# Interface edits in a minibinder against an Aspergillaceae ankyrin repeat protein

A methionine, flanked on its helix by isoleucines and an alanine, marked the binding site on the target, an ankyrin repeat protein from Aspergillaceae. A second helix and a loop extended this nonpolar surface, which was bordered by charged residues. All structures and binding effects described here were predicted by a model, and experiments might show otherwise.

Target sequence, possibly a single domain: MMFPSIMRRFRSPRQPPFNDSDDTSPSSSEPAQDTALDIFYPGVFDVFKVRYILRWKITSEGLPMEIVDMIMEAAEYWPSIEARMDTRTIIRQDHDRELLRTAPLCYDEVTLGSASPGVLPHQTVHPCRKIVFRILSHDQGWGGGPRGESPYDGSYTWFDVEVIHATPQKGSDQTNSQASTQSTGQGERQEPIGPQHSHFLPGPGRVQMNKTAVSQTQEYTITWHYLDKIQAESTDAEEIERSQGRGRATLDGSVVRTLGVGDSIAVWGRARFPGWSNHVEFISVRVFWAM

Starting minibinder, 90 residues: RRRRRRFRRARKRIRKIVRKILKMLKKYRNRRRRRRRRRGSSSRDREIDRKIDRLIDALERYLDDNDNPELLEEILKLLASLAVLMLRSR

Co-folded model of the target and the binder:
């Protein structure tokens, strides 16, 4: 699984450096980025045109559609939609906040307010391939007793996802839209109240937790990919959780594979424990799907 | 999942397609060389021609080492990149 390599950041008006390179996601990525720091995101029309060229213009007999599909998948040449929140927001203890929400998957944003919103081309009813989060955030910058080896030990500020179904069906969705409800420990309400109480701790379903007691804004780029296969119980998941602050239950691609046409992603900011606050300067979510 | 017979059949199919692509790219390169003599070339045309050359080289290397999945992935990405360049060439 690969992290996206380039994201535009707040920068001094001085000079847009080409990015800080969070190319920590060395997918089989191509040799170079042509426009340097700008990532081109193809639209639906670009994808149709590229598929047409691959289908008919590379060989005189045409390539079979399954080969075209393999090429598009390898290049990850997918349409996408982005939601952004760039208003500085402070989330105080226990005042959880929905920071942003994506448009329903495969719906044309322009027509969403109409009686009959347009639907964009999509391969299947579960067409999602990749979800990329970018978060610029930090906590209050102090606290959190002795830390272990992880810069995330003792953090009480984090981000969760909630999947929202566009057309909830009666009786079947009462539990499904709460992927983020695991942000706190499950159900042990009789535990003694203290810093390790499950109410204060981020759950395994979290997108990202802030580095503990760091006042400098941190940039987190998180990619969920439909080919992710890391199981929550594995030692790889434990290491990723410790070194990156990501939730161990988010590493197996299941959210991406089950996101359906019409579903939305809401990102929640959370803060727990007295004195802690989550400072969010920017967040974006980009959702990619196969056509 | 990992059936050795299934791998061998898939490899044969992929290898056949790679040969077809290679043959057609070489013909396309020749047509582009003739056209350049008549029209000259832009920087986009030179980039396309470089991509074609890289792709031919990768396809030939793949035929020499056809159990290399990383090389196959490179070929697939190069094909996508070429298609994008051809889209923007007018």
């Amino acid at each position: 699984m690969m992290f996206p390599s380039i994201m535009r950041r707040f920068r001094s008006p001085r000079q847009p450096p080409f990015n800080d390179s969070d190319d920590t996601s060395p997918s089989s990525s191509e040799p170079a980025q042509d426009t340097a720091l700008d990532i081109f995101y193809p639209g639906v029309f670009d994808v149709f045109k590229v598929r047409y060229i691959l289908r008919w213009k590379i060989t005189s007999e045409g390539l079979p559609m399954e080969i075209v599909d393999m090429i598009m998948e390898a290049a990850e040449y997918w349409p996408s939609i982005e939601a952004r929140m760039d208003t500085r927001t402070i989330i105080r203890q226990d005042h959880d906040r929905e920071l942003l929400r994506t448009a329903p998957l495969c719906y044309d944003e322009v027509t969403l307010g109409s009686a009959s919103p347009g639907v964009l081309p999509h391969q299947t009813v579960h067409p999602c391939r990749k979800i990329v989060f970018r978060i610029l955030s930090h906590d209050q910058g102090w606290g959190g007793g002795p830390r272990g080896e992880s810069p995330y030990d003792g953090s009480y500020t984090w981000f969760d996802v909630e999947v929202i179904h566009a057309t909830p069906q009666k009786g079947s969705d009462q539990t499904n839209s709460q992927a983020s409800t695991q942000s706190t420990g499950q159900g042990e309400r009789q535990e003694p109240i203290g810093p390790q109480h499950s109410h204060f701790l981020p759950g395994p379903g979290r997108v990202q937790m802030n580095k503990t007691a760091v006042s400098q804004t941190q940039e987190y780029t998180i990619t969920w990919h439909y080919l992710d296969k890391i199981q929550a119980e594995s030692t790889d998941a434990e290491e990723i959780e410790r070194s990156q602050g990501r939730g161990r239950a988010t590493l197996d691609g299941s959210v991406v594979r089950t996101l359906g046409v019409g579903d939305s992603i809401a990102v929640w900011g959370r803060a727990r424990f007295p004195g802690w606050s989550n400072h969010v300067e920017f967040i974006s979510v980009r959702v990619f799907w196969a056509m | 999942r990992r059936r050795r017979r299934r791998f061998r059949r898939a490899r044969k199919r992929i290898r056949k397609i790679v040969r077809k692509i290679l043959k057609m790219l070489k013909k396309y390169r020749n047509r582009r060389r003739r056209r350049r003599r008549r029209r000259g070339s832009s920087s986009r045309d030179r980039e396309i021609d470089r991509k074609i050359d890289r792709l031919i080289d990768a396809l030939e290397r793949y035929l020499d080492d056809n159990d290399n999945p990383e090389l196959l992935e490179e070929i697939l990405k190069l094909l996508a990149s070429l298609a994008v360049l051809m889209l923007r060439s007018r």

Each mutant was built from the best design so far, termed the incumbent, and compared with it. All edits were in the binder.

## 1. R54F+L76H+L79M

Taken together, R54F+L76H+L79M gave a mutant predicted to bind far less tightly than the starting design. In binder helix 3, L76 had rested against target M70, I71 and A74, and L79 against target I71. Binder R54, in helix 2, had no consistent partner. The mutant could not be placed reliably on the target. A polar histidine on this nonpolar patch was a plausible cause, although the edits were not separated. All were discarded.

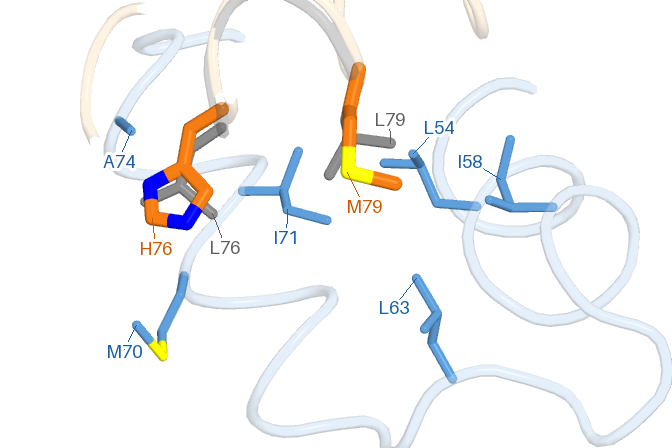
L76H and L79M laid onto the earlier pose, with old side chains gray, new ones orange and target residues, including M70, I71 and A74, blue. In every panel, a dashed line is a polar contact in that particular model; a bond that most other predictions lack is treated as absent in the text.

## 2. L87Y

The L87Y mutant's predicted engagement with the target intensified greatly. Leucine, near the end of binder helix 3, had contacted target K49 and I53. Tyrosine kept these partners, reached target V50 and D46, and formed a hydrogen bond to D46. Its ring and hydroxyl appeared to suit this boundary between nonpolar and charged surface. Elsewhere, binder E70 and V84 gained contacts with target P4 and V50, respectively, and binder E73 hydrogen-bonded to target S5, so the benefit may have been distributed. This mutant became the incumbent.

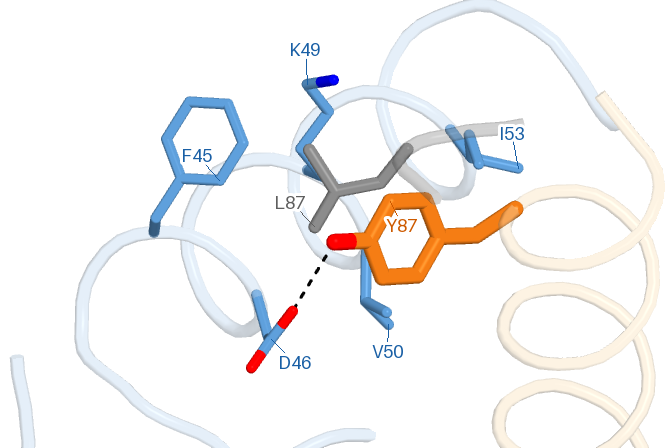
L87Y with target F45, D46, K49, V50 and I53.

## 3. I17W

With I17W, computed binding went up. Both side chains lay against target I67 from binder helix 1. Binder E73 lost its hydrogen bond to target S5, and binder L82 its contact with target I58. The larger indole may have covered more nonpolar surface, but the contacts alone did not explain the gain. I17W was carried forward with L87Y.

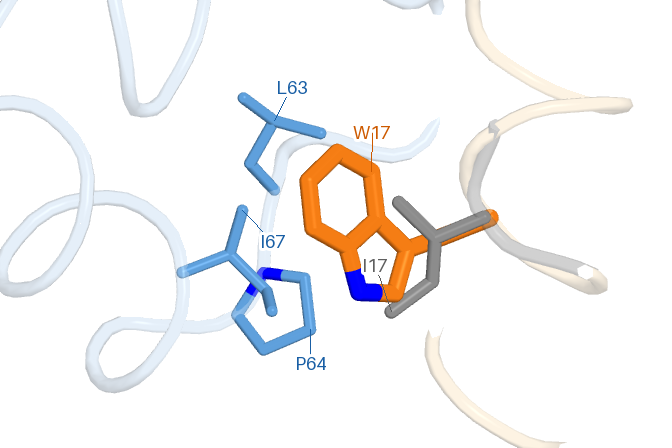
I17W with target L63, P64 and I67.

## 4. F7L+I21Q+S81N

Built from the incumbent, F7L+I21Q+S81N was predicted to be much the weaker binder. In binder helix 1, I21 had nestled against target L63, whereas glutamine only grazed target T59 and L63. Binder position 7 had no stable contact either way, and position 81 lost a marginal one with target D23.

The binder shifted, and its L82 and M86 met target I58. However, binder R13 lost its salt bridge to target E66, and binder M24 left target T59 and S60. A polar amide beside a leucine may have unseated helix 1, though I21Q was not tested alone. The incumbent was retained.

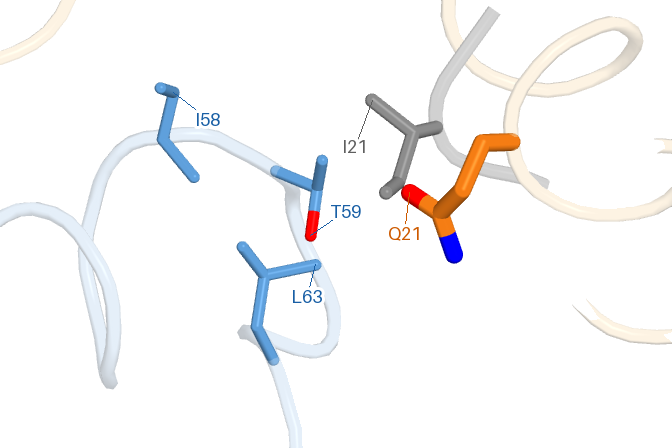
I21Q with target I58, T59 and L63.

## 5. R3P

Taken alone, R3P gave a mutant expected to bind about as tightly as the incumbent. Neither residue made lasting contact with the target from the binder's N-terminal loop, where proline presumably had little structure to disrupt. The edit was not kept.

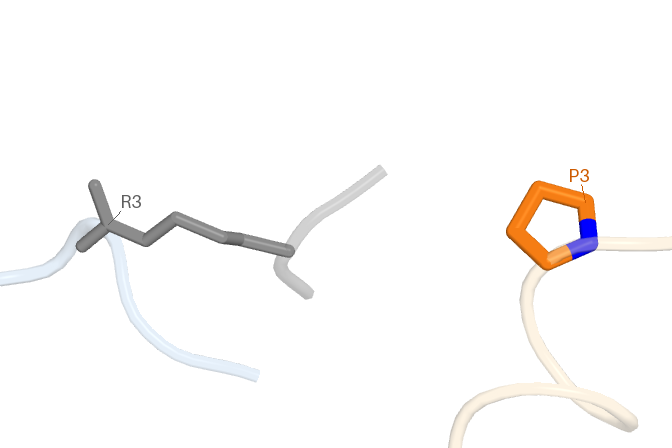
R3P, with the old binder laid onto the new pose and no target residue near enough to draw.

## 6. S81K

The S81K mutant's modelled engagement remained roughly steady. Serine in binder helix 3 had brushed target D23, while lysine formed a salt bridge with target D20. Such pairs often yield little when exposed, because water competes for both charges, and that may have applied here. The incumbent stood.

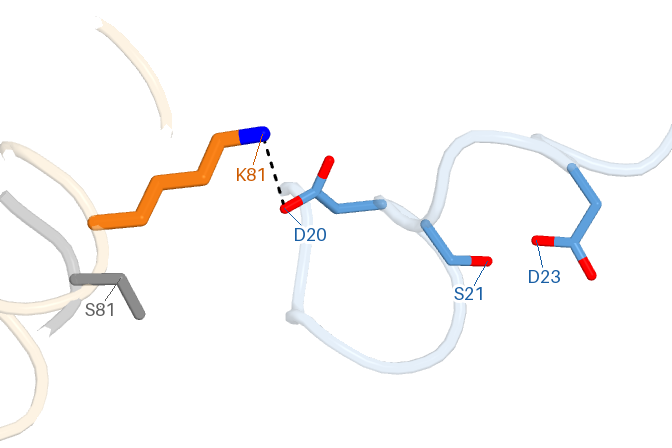
S81K with target D20, S21 and D23.

## 7. L76I

With L76I, predicted binding fell sharply. Leucine in binder helix 3 had fitted against target M70, I71 and A74, but isoleucine yielded no dependable pose. The two are equal in size and similarly nonpolar, which pointed to shape: isoleucine branches closer to the backbone and is less favorable in a helix. A specific need for leucine would also fit the result with histidine in mutant 1. L76 was retained.

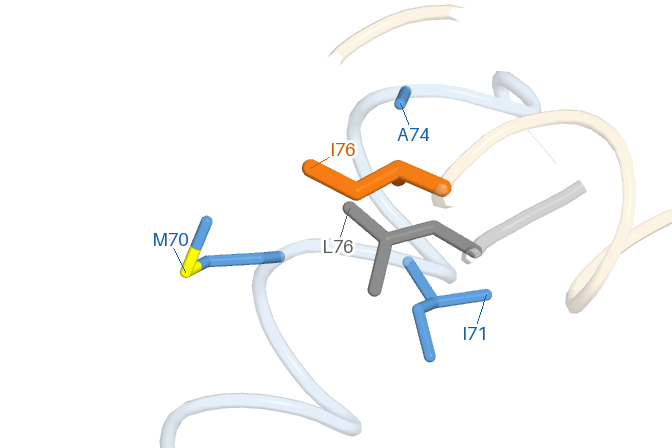
L76I with target M70, I71 and A74.

## 8. R6F+M24G+R88E

Derived from the incumbent, R6F+M24G+R88E was the stronger binder in the predictions. In binder helix 1, R6 had lacked a regular partner, whereas phenylalanine settled against target M70, a commonly favorable pairing of ring and sulfur. Binder M24 had contacted target T59 and S60, while glycine only skimmed target I58. In helix 3, position 88 exchanged a faint contact with target F40 for one with target F10.

The pose moved, parting binder E73 from target F3 and separating the like charges of binder K77 and target R8. The new aromatic contact and reduced repulsion could both have helped, but no edit could be credited alone. All three entered the incumbent.

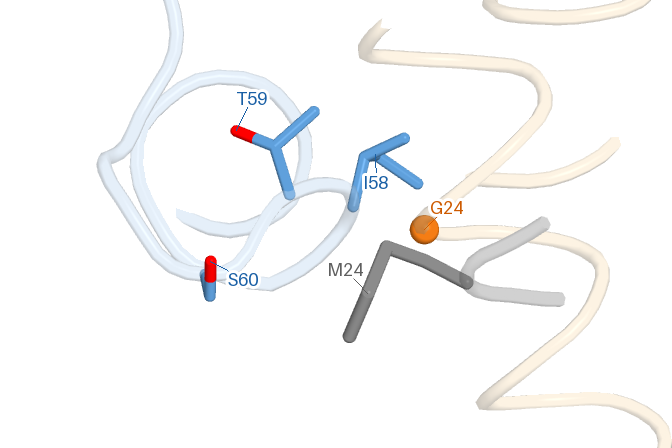
M24G with target I58, T59 and S60.

## 9. A83V

On its own, A83V was predicted to make binding far less tight. Valine in binder helix 3 met target I53 and L54, as alanine had, but the pose changed. Binder L79 gained target L54, and binder M86 lost target I53. The helices probably approached too closely here to admit a branched side chain. The edit was rejected.

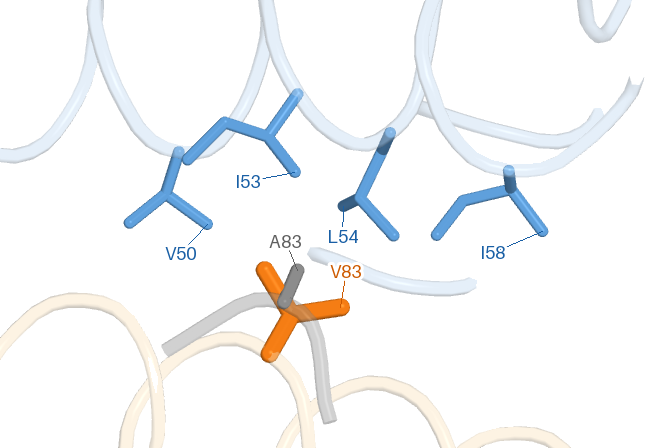
A83V with target V50, I53, L54 and I58.

## 10. R3P

When R3P was applied to the newer incumbent, computed engagement held about level. Arginine in the binder's loop now lightly touched target E73 and Y226. Proline did not, and binder F7 also lost contact with target M70, suggesting that these interactions contributed little. R3 stayed.

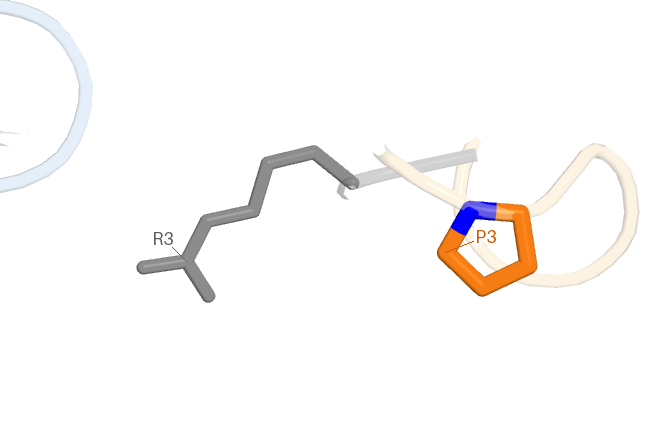
R3P, with the old binder superimposed on the new pose and no target residue within drawing range.

## 11. S89A

With S89A, predicted binding essentially stayed put. Neither side chain engaged the target consistently from the end of binder helix 3, so removing the hydroxyl apparently cost nothing. The edit was not adopted.

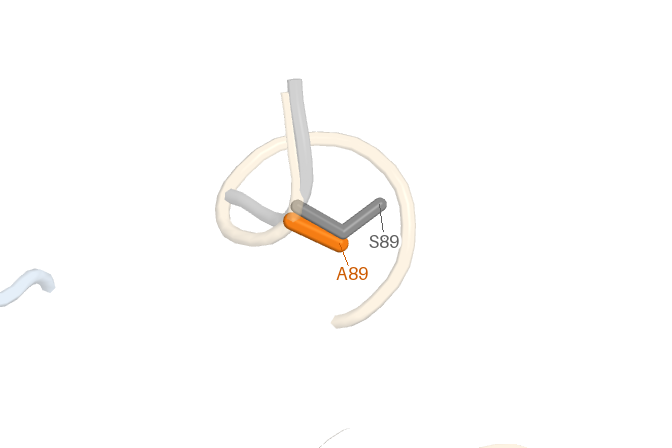
S89A, with no target residue close enough to show.

## 12. Y87L

Built from the incumbent, the Y87L reversion was modelled as neither clearly stronger nor weaker. Leucine kept target K49 and I53 but gave up target V50 and D46, including the hydrogen bond. The binder also shifted, its F6 leaving target M70 and its V84 leaving target V50. These losses did not explain the neutral outcome. Given the large gain in mutant 2, tyrosine's value probably depended on the rest of the binder, which had since changed. Y87 remained.

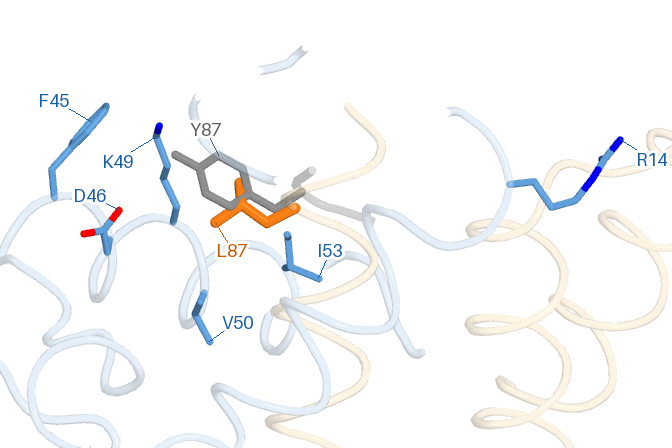
Y87L with target R14, F45, D46, K49, V50 and I53.

## 13. R13W+K51A+K77L

As a set, R13W+K51A+K77L was expected to bind about as tightly as the incumbent. In binder helix 1, position 13 traded its salt bridge with target E66 for packing against target P64, E66 and I67. In helix 3, leucine at 77 kept target A74 and added target A75. Position 51, in helix 2, still had no steady partner. Added packing may have offset the lost charge pair, though individual effects were unresolved. None was carried forward.

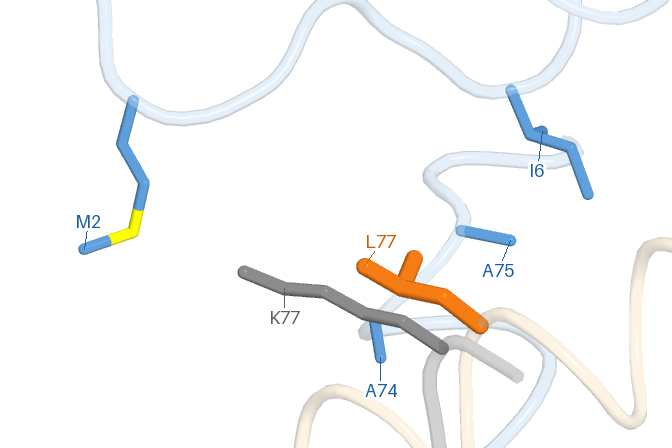
K77L with target M2, I6, A74 and A75.

## 14. F7H

The F7H mutant's predicted engagement was little changed. Phenylalanine in binder helix 1 had leaned on target M70, whereas histidine found no stable partner and the pose shifted. The contact may have been dispensable because binder F6 and L76 also covered that methionine. The incumbent was kept.

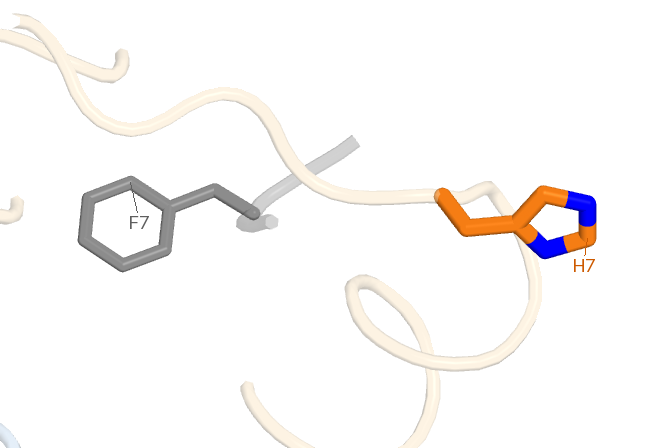
F7H, with the old binder laid onto the new pose and no target residue close enough to appear.

## 15. I21M

With I21M, computed binding went down. Isoleucine in binder helix 1 had contacted target L63, but methionine lay against target T59 instead. Binder W17 also lost target L63, while binder L82 and M86 gained target I58. As with glutamine in mutant 4, a longer, more flexible side chain loosened contact with target L63, suggesting that isoleucine's compact shape mattered. The edit was discarded.

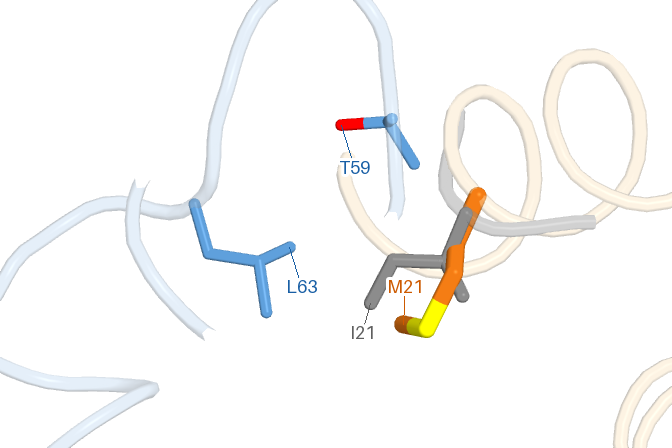
I21M with target T59 and L63, the old binder laid onto the new pose.

## Final design and target preferences

The best design was mutant 8, carrying R6F+I17W+M24G+L87Y+R88E. It had a confidently modelled interface and was predicted to bind far better than the start.

Final sequence: RRRRRFFRRARKRIRKWVRKILKGLKKYRNRRRRRRRRRGSSSRDREIDRKIDRLIDALERYLDDNDNPELLEEILKLLASLAVLMYESR

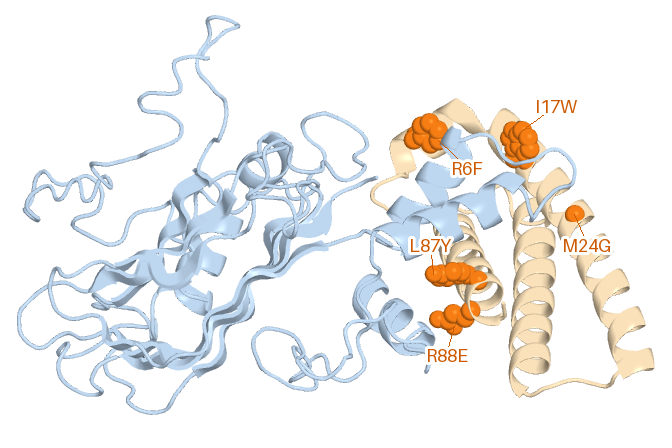
The final complex, with the target pale blue, the binder pale orange and side chains differing from the start as orange spheres.

The predictions favored closely fitted nonpolar side chains on binder helices 1 and 3: leucine at 76 against target M70, I71 and A74, a small alanine at 83 against target I53 and L54, and isoleucine at 21 against target L63.

Around this core, they favored aromatic residues. Binder W17 finally lay against target E61, L63, P64 and I67. Binder Y87 reached target D46, although its advantage depended on context, and binder F6 met target M70 but was favored only as part of a combination. Binder R13 and K20 paired with target E66 and E61, respectively, yet the former was replaceable in one combination, and an added salt bridge from position 81 brought no clear gain.

The changes to avoid, by these predictions, were isoleucine at 76, valine at 83, methionine at 21 and, less certainly, polar residues at 21 or 76. In this core, even an exchange of one nonpolar shape for another weakened modelled binding.